User: The target is ferrous iron transport protein A from Lachnospiraceae.

Target sequence: MESLSNARRGETCTIKWMFGSPVHLAWMDELHMRPGSQVTVIQNTMGSLIVGVDGRRLAVSRDAADQIKY

Starting nanobody, numbered sequentially: QVQLVESGGGLAKPGGSLRLSCVATGTTRSINQMGWYRQAPGKDRELVAEIGSGGSTKYADSVKGRFTISRDDAKNAVYLQMSDLKSEDTAVYYCNIDIAFSSGGWVFAVDYWGQGTRVTVSS

Predicted structure:
């Protein structure tokens, strides 16, 4: 099990777990990031990731990506 | 579910004008950036104009002085006033918005796209 923040560009990850406050978890659900969701890493930089989720592009801060496990 | 509804496209003659409108529904969140992109047949999608929440604007060089972007935050709408239209402006025009979620050091930012409205400029 690995954090999304460590995924490489081009990798498709299936989310297993997400940790966070109820507010943060509700945001992820609104953005279609749930256990079982497929996330494709488009770009991984020091401060953030750009990912593809459900046909949309999403910028995710590294702090948030650290708590998304696949 | 966030949805973008574009309108105002159609057929125009060179030198004519059109006004594109795009309304975002399905969100109560503040919209950060709003913009218009276009794609002509056989070409890559390109930025036409964008406008930030503070009103700052950016235009492609090919449309400066002819197109004006504006937004109405009460309606979650963005507009593109197109004047002095040229055949080179023929394309499908796409509305784009971005929404940011921020708290406790966590940031998510997502963009949404419309389905496109066709603009054809021909004599």
């Amino acid at each position: 099990m690995e954090s999304l923040s460590n995924a490489r560009r081009g990798e498709t990850c299936t989310i297993k777990w997400m940790f966070g406050s109820p507010v943060h978890l509700a945001w992820m659900d609104e953005l279609h990031m749930r256990p079982g969701s497929q996330v494709t890493v488009i770009q991984n930089t020091m401060g953030s990731l750009i990912v593809g989720v459900d046909g949309r592009r999403l910028a995710v801060s590294r702090d948030a990506a650290d708590q998304i496990k696949y | 579910q966030v949805q973008l509804v574009e309108s105002g496209g159609g057929l125009a003659k060179p030198g004519g004008s059109l006004r594109l409108s795009c309304v975002a529904t399905g969100t109560t969140r503040s919209i950060n950036q709003m913009g218009w992109y276009r794609q002509a047949p056989g070409k890559d999608r390109e930025l036409v104009a964008e406008i930030g929440s503070g009103g700052s604007t950016k235009y492609a060089d090919s449309v400066k002085g002819r197109f004006t972007i504006s937004r109405d935050d009460a309606k979650n709408a963005v507009y593109l006033q197109m004047s002095d239209l040229k055949s080179e402006d023929t394309a499908v025009y796409y509305c784009n918005i971005d929404i940011a979620f921020s708290s406790g050091g966590w940031v998510f930012a997502v963009d949404y796209w419309g389905q496109g409205t066709r603009v054809t400029v021909s004599s």

Model: Every structure and every effect on binding described here comes from computation rather than experiment.

User: What does F101S/S102T/S103W/V110P do in the binder's CDR3?

Model: It is predicted to be deleterious, so the start stays. Neither design settles into a reliable pose, leaving no contacts to explain the difference.

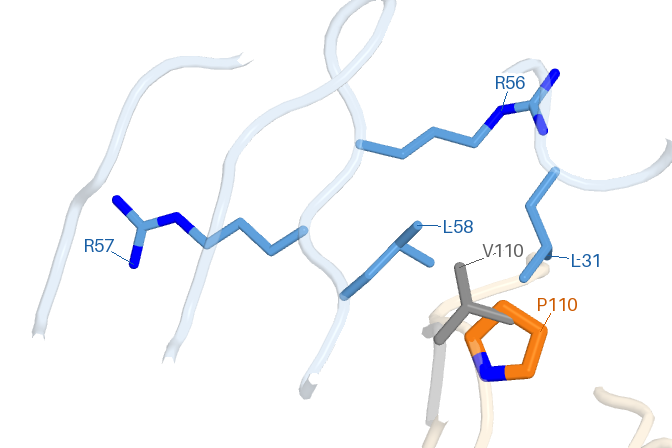
V110P with target L31 and R56 to L58; in close-ups, old side chains are gray, new ones orange and target residues blue. Dashes in these pictures mark polar contacts in a single prediction; the description keeps to bonds found in a majority of the models.

User: What about F101T/V110R?

Model: This pair is also predicted to be deleterious and is dropped. Both CDR3 side chains become more polar, but the pose remains too uncertain to say why that matters.

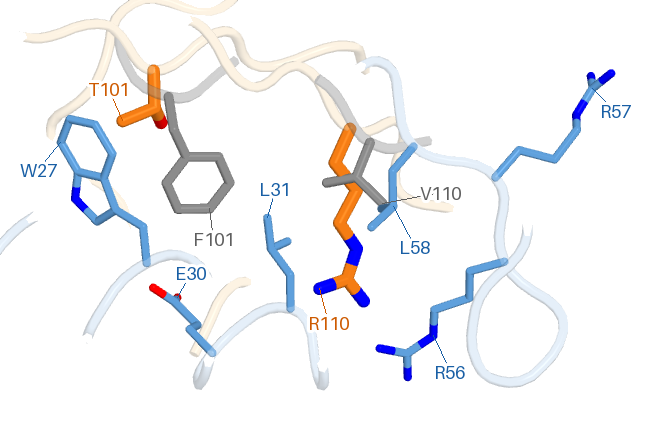
V110R and F101T with target W27, E30, L31 and R56 to L58.

User: And F101W alone?

Model: The larger ring is predicted to be deleterious, again without a dependable pose to interpret. F101 stays.

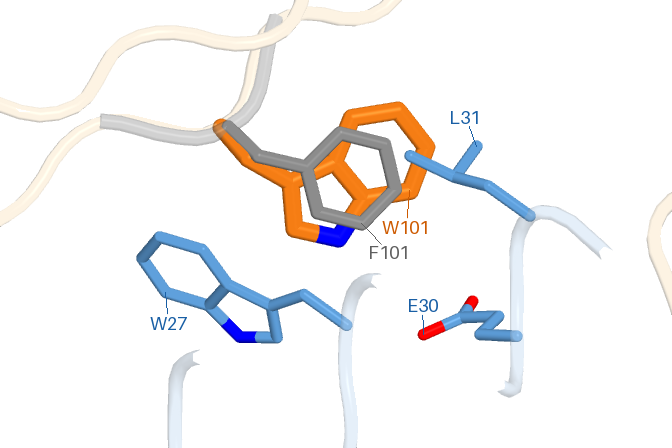
F101W with target W27, E30 and L31.

User: How does V107N/D111R fare?

Model: The prediction is deleterious, so the start remains the best design so far. CDR3 gains an amide and has a charge reversed, but its placement on the target is still unresolved.

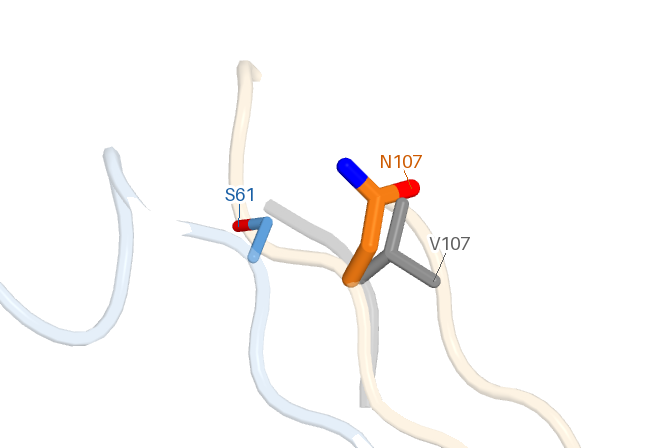
V107N with target S61.

User: What happens with S30K/F108M?

Model: This candidate is predicted to be strongly beneficial and becomes the best design so far. A credible pose emerges, with M108 in CDR3 resting against target L31, M33 and V60, while K30 in CDR1 makes no lasting contact. Flexible methionine may fit that hydrophobic patch better than a rigid ring, although neither substitution is tested alone.

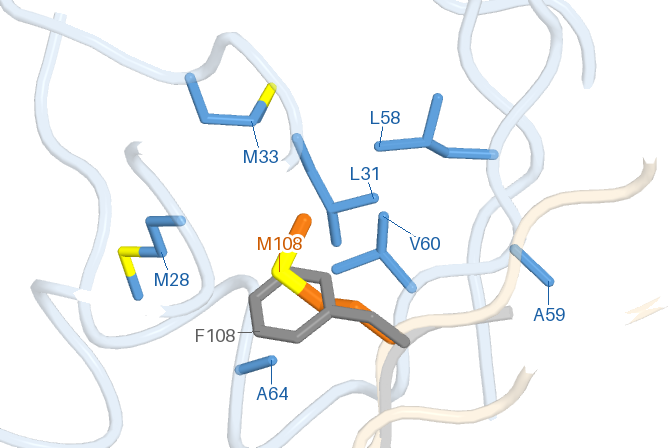
F108M with target residues including L31, M33 and V60.

User: What does G105T do in CDR3?

Model: It is predicted to be beneficial and is kept. Like the glycine, T105 hydrogen-bonds to target S61 through its backbone, but it adds a hydrogen bond to target D63, a natural partner for a hydroxyl. Binder W106 also gains packing on D63, and binder M108 on target A64. The threonine probably helps seat this stretch of the loop.

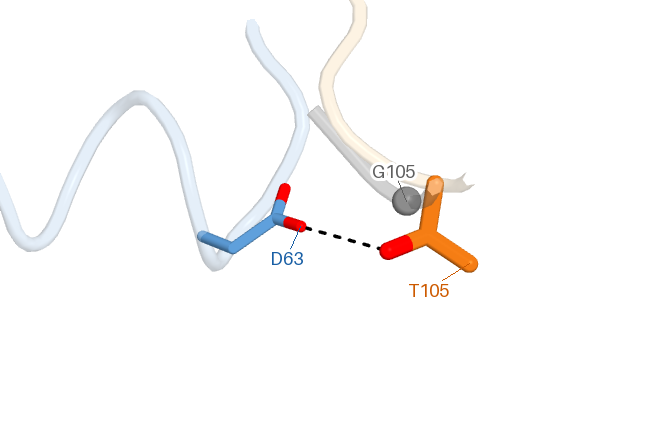
G105T with target D63.

User: And A109I/V110A/D111E, further along the loop?

Model: Together they are predicted to be beneficial and are carried forward. Position 109 keeps its backbone pairing with target A59, while A110 only grazes the target's L31, R56 and L58, where valine packed. E111 forms backbone hydrogen bonds with target R56 and R57, whereas aspartate merely brushed R57. Binder M108 gains target M28, and binder W106 loses its packing on target D63. Longer pairing along the target's strand plausibly outweighs the lost packing.

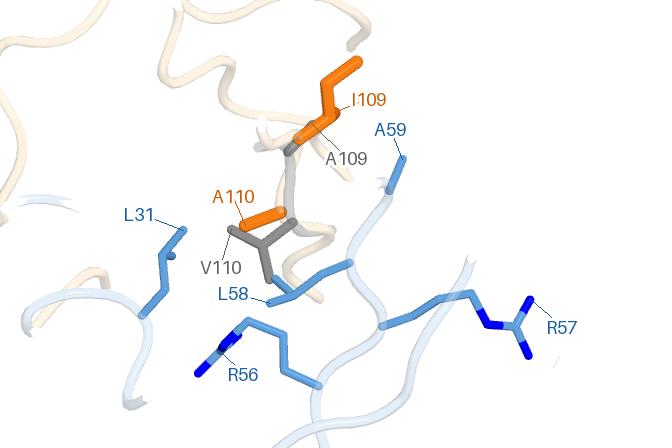
V110A and A109I with target L31 and R56 to A59.

User: What about S103A/I109F/Y112F?

Model: These CDR3 substitutions are predicted to be deleterious and are discarded. A103 still touches target W27 but loses serine's hydrogen bond to target H24. F109 adds packing on target A59, and F112 lies against target R56 as tyrosine did. Binder A110 gains packing on target L31, while binder M108 loses target M28. Either loss could contribute.

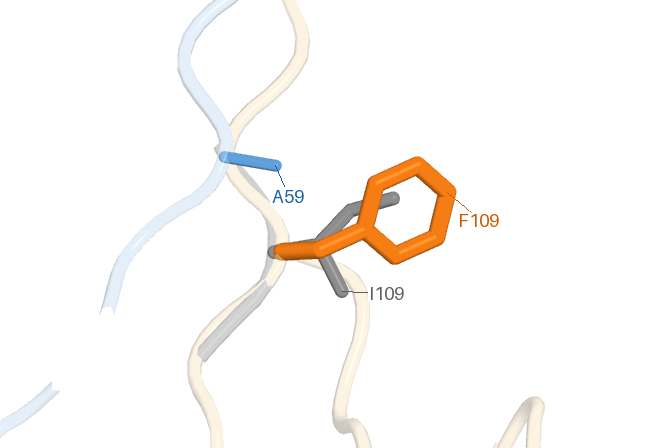
I109F with target A59.

User: How does R29H/W106F/V107R/M108I do?

Model: The set is predicted to be beneficial, giving a new best design so far. F106 gives up tryptophan's hydrogen bonds to target H24 and Q67 but packs against both, along with W27, M28 and A64. I108 keeps the target's L31, V60 and A64, trading M28 and M33 for L58.

H29 in CDR1 retains the contact with target W27, R107 retains the backbone bonds to target S61, and binder T105 gains packing on target D63. A snugger hydrophobic fit is plausible, but no single substitution can take the credit.

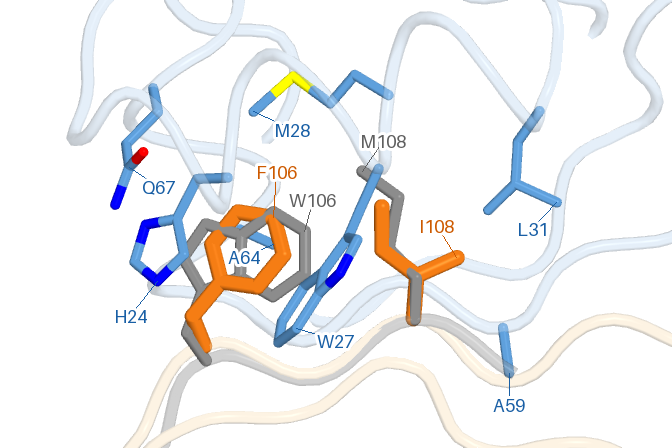
W106F and M108I with target H24, W27, M28, L31, A59, A64 and Q67.

User: What is the effect of H29L/S103P/F106Y?

Model: A strongly deleterious effect is predicted, and the set is dropped. L29 and P103 both lose hold of target W27. Y106 keeps target H24 and Q67 and gains D63, but leaves W27, M28 and A64. Binder A110 gains packing on target L31, yet uncovering so much of the large W27 ring probably costs more.

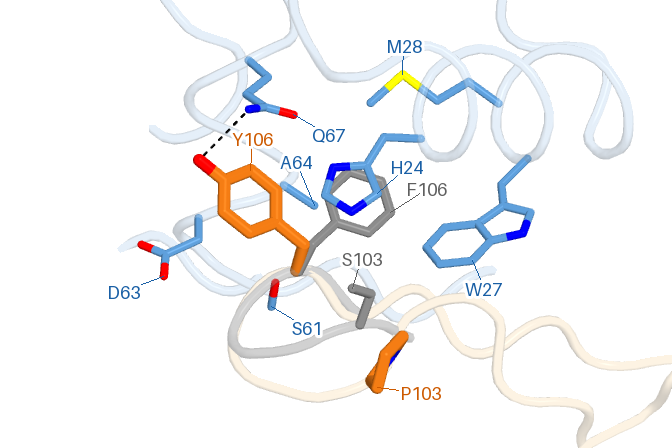
F106Y and S103P with target residues including H24, W27, M28 and D63.

User: And T28D/Q33L in the binder's CDR1?

Model: That pair is predicted to be neutral and is not adopted. Neither position engages the target consistently before or after, which may explain the tolerance.

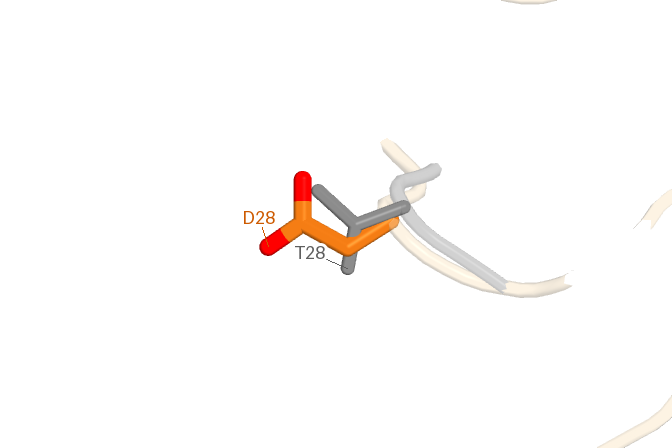
T28D, with no target residue near enough to draw.

User: What does S103P/T105N/I109V/Y112D do?

Model: It is predicted to be severely deleterious and is set aside. The pose becomes unreliable, so new contacts cannot be read. The replaced CDR3 residues contacted the target's W27, S61, D63, A59 and R56. Proline might distort the loop, and S103P appears in another poor candidate, but it is never isolated.

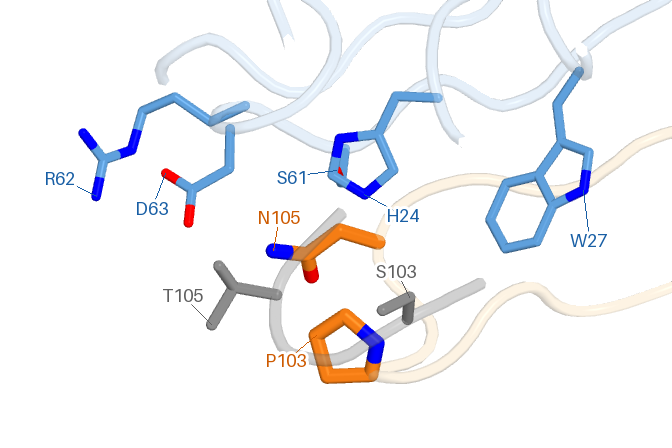
T105N and S103P laid onto the earlier design's pose, with target H24, W27 and S61 to D63.

User: How about F101L/F106D/I109Y/Y112G?

Model: The prediction is strongly deleterious, so the best design so far stands. No trustworthy pose remains. The binder loses the rings of F101, which covered target W27, E30 and L31, of F106, which lay against the target's helices, and of Y112, which met target R56. Aspartate seems especially ill suited to the largely nonpolar surroundings of position 106, though the blame cannot be divided.

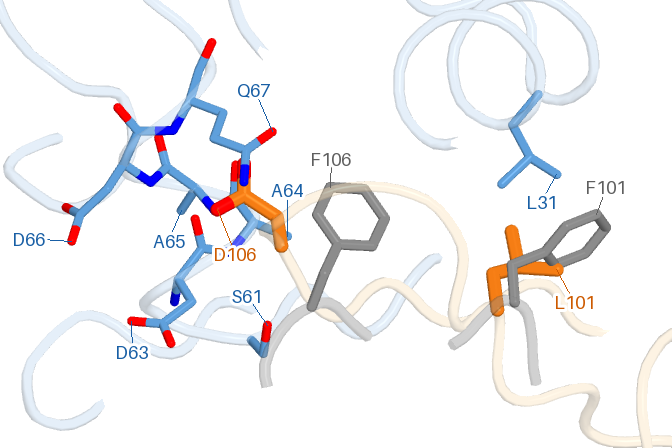
F106D and F101L laid onto the earlier design's pose, with target L31, S61 and D63 to Q67.

User: What about S56I in the binder's CDR2?

Model: It is predicted to be neutral, and serine stays. Neither side chain has a stable target contact, so the added hydrophobic surface apparently goes unused.

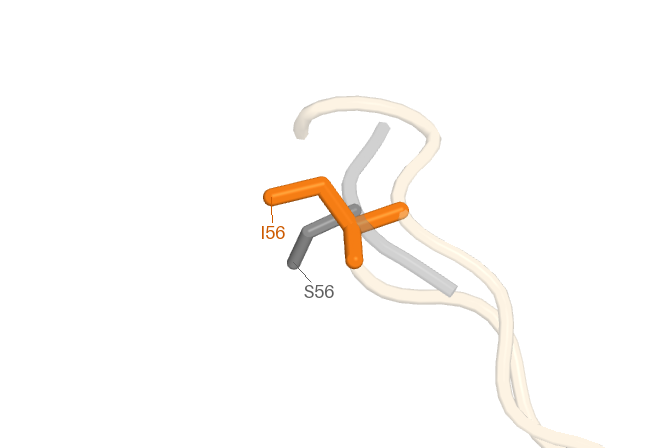
S56I, with no target residue near enough to draw.

User: And A100L/T105S/I108L/I109V in CDR3?

Model: This candidate is also predicted to be neutral and is not kept. S105 preserves threonine's contacts with target S61 and D63. L108 holds target L31 and V60, exchanging L58 and A64 for M33. V109 stays paired with target A59 and adds packing there, binder A110 gains packing on target L31, and position 100 stays out of contact. Similar side chains seem to do much the same work.

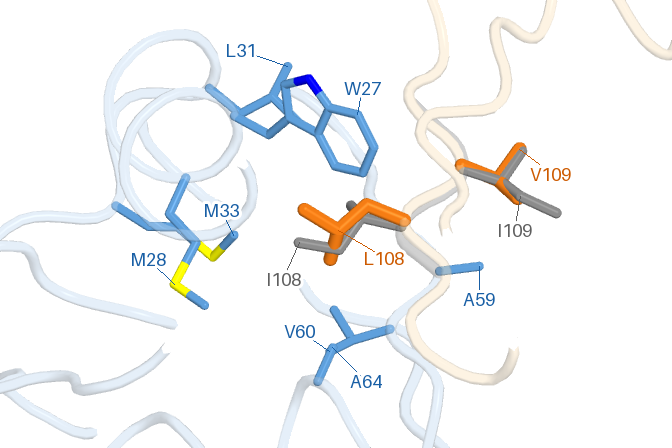
I108L and I109V with target residues including L31, M33, A59, V60 and A64.

User: What happens with F106L/R107F/I108Y?

Model: It is predicted to be deleterious and is left behind. L106 keeps target H24 and A64 and gains D63, but loses W27, M28 and Q67. Y108 leaves target L58, reaches W27 and hydrogen-bonds to H24. F107 keeps the backbone bonds to target S61 and adds packing there and on S48, while binder I109 packs on target A59. These gains apparently fail to make up for moving the ring from 106 to 108.

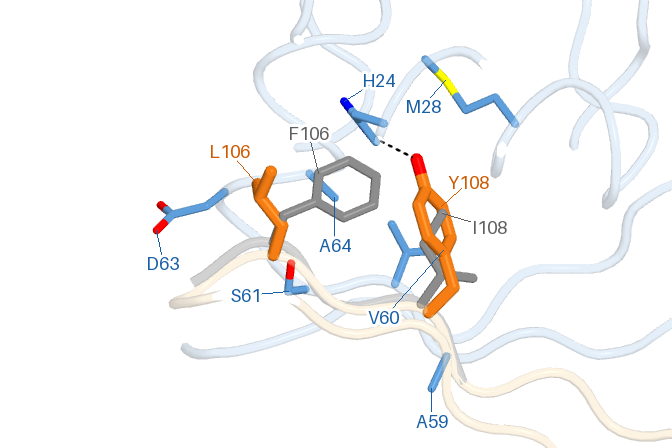
I108Y and F106L with target residues including H24, M28, V60, D63 and A64.

User: What does F101D/I109V/E111N do?

Model: A large deleterious effect is predicted, so it is not adopted. D101 keeps target W27 but loses L31 and E30, whose like charge may repel it. N111 retains its backbone bond to target R56 but loses the pairing, packing and salt bridge that E111 has with target R57 in the best design so far.

Binder S103 and F106 leave target W27 as binder I99 and I108 meet it, and I108 gains target M28. V109 stays paired with target A59 and also appears in a neutral candidate, making the other two substitutions likelier causes.

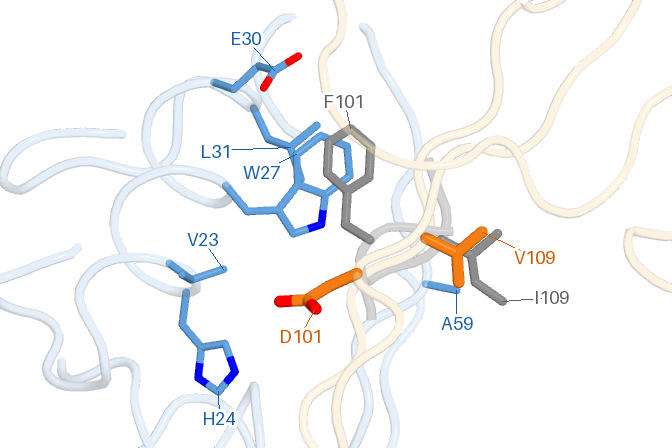
F101D and I109V with target V23, H24, W27, E30, L31 and A59.

User: Which design is best overall, and what does this target want?

Model: The best carries R29H/S30K/G105T/W106F/V107R/F108I/A109I/V110A/D111E. It has a confidently modelled interface and is predicted to bind far better than the start.

Final sequence: QVQLVESGGGLAKPGGSLRLSCVATGTTHKINQMGWYRQAPGKDRELVAEIGSGGSTKYADSVKGRFTISRDDAKNAVYLQMSDLKSEDTAVYYCNIDIAFSSGTFRIIAEYWGQGTRVTVSS

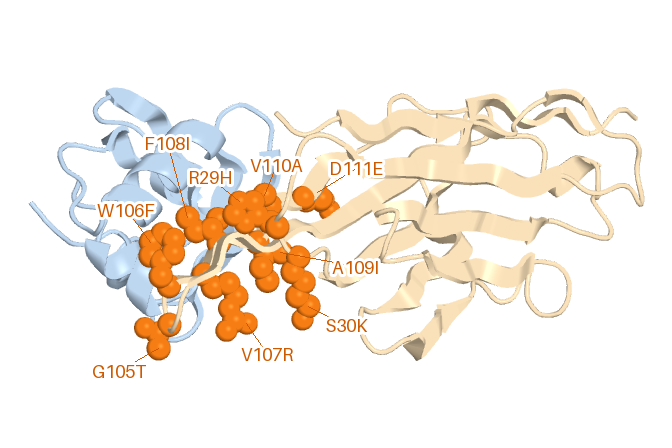
The whole final complex, with the target pale blue, the binder pale orange and side chains that differ from the start as orange spheres.

The predictions favor a CDR3 that pairs with the target's strand while covering the neighboring helices. Binder positions 107, 109 and 111 bond through their backbones to target S61, A59 and R57. That pairing survives several side chains at 107 and 109, while glutamate at 111 adds a salt bridge.

On the helices, the predictions favor phenylalanine at binder 101 and 106, surrounding target W27 with help from binder H29 and S103. Binder 108 suits an aliphatic side chain against target L31 and V60, binder 105 a small hydroxyl for target D63, and binder Y112 supplies packing on target R56.

They disfavor candidates that uncover target W27, give up the bonds to target R57, or put aspartate at binder 101 or 106, proline at 103 or a ring at 108, although these substitutions are only seen in combinations. The substitutions tried at binder 28, 33 and 56, which lack stable target contacts, offer no predicted gain.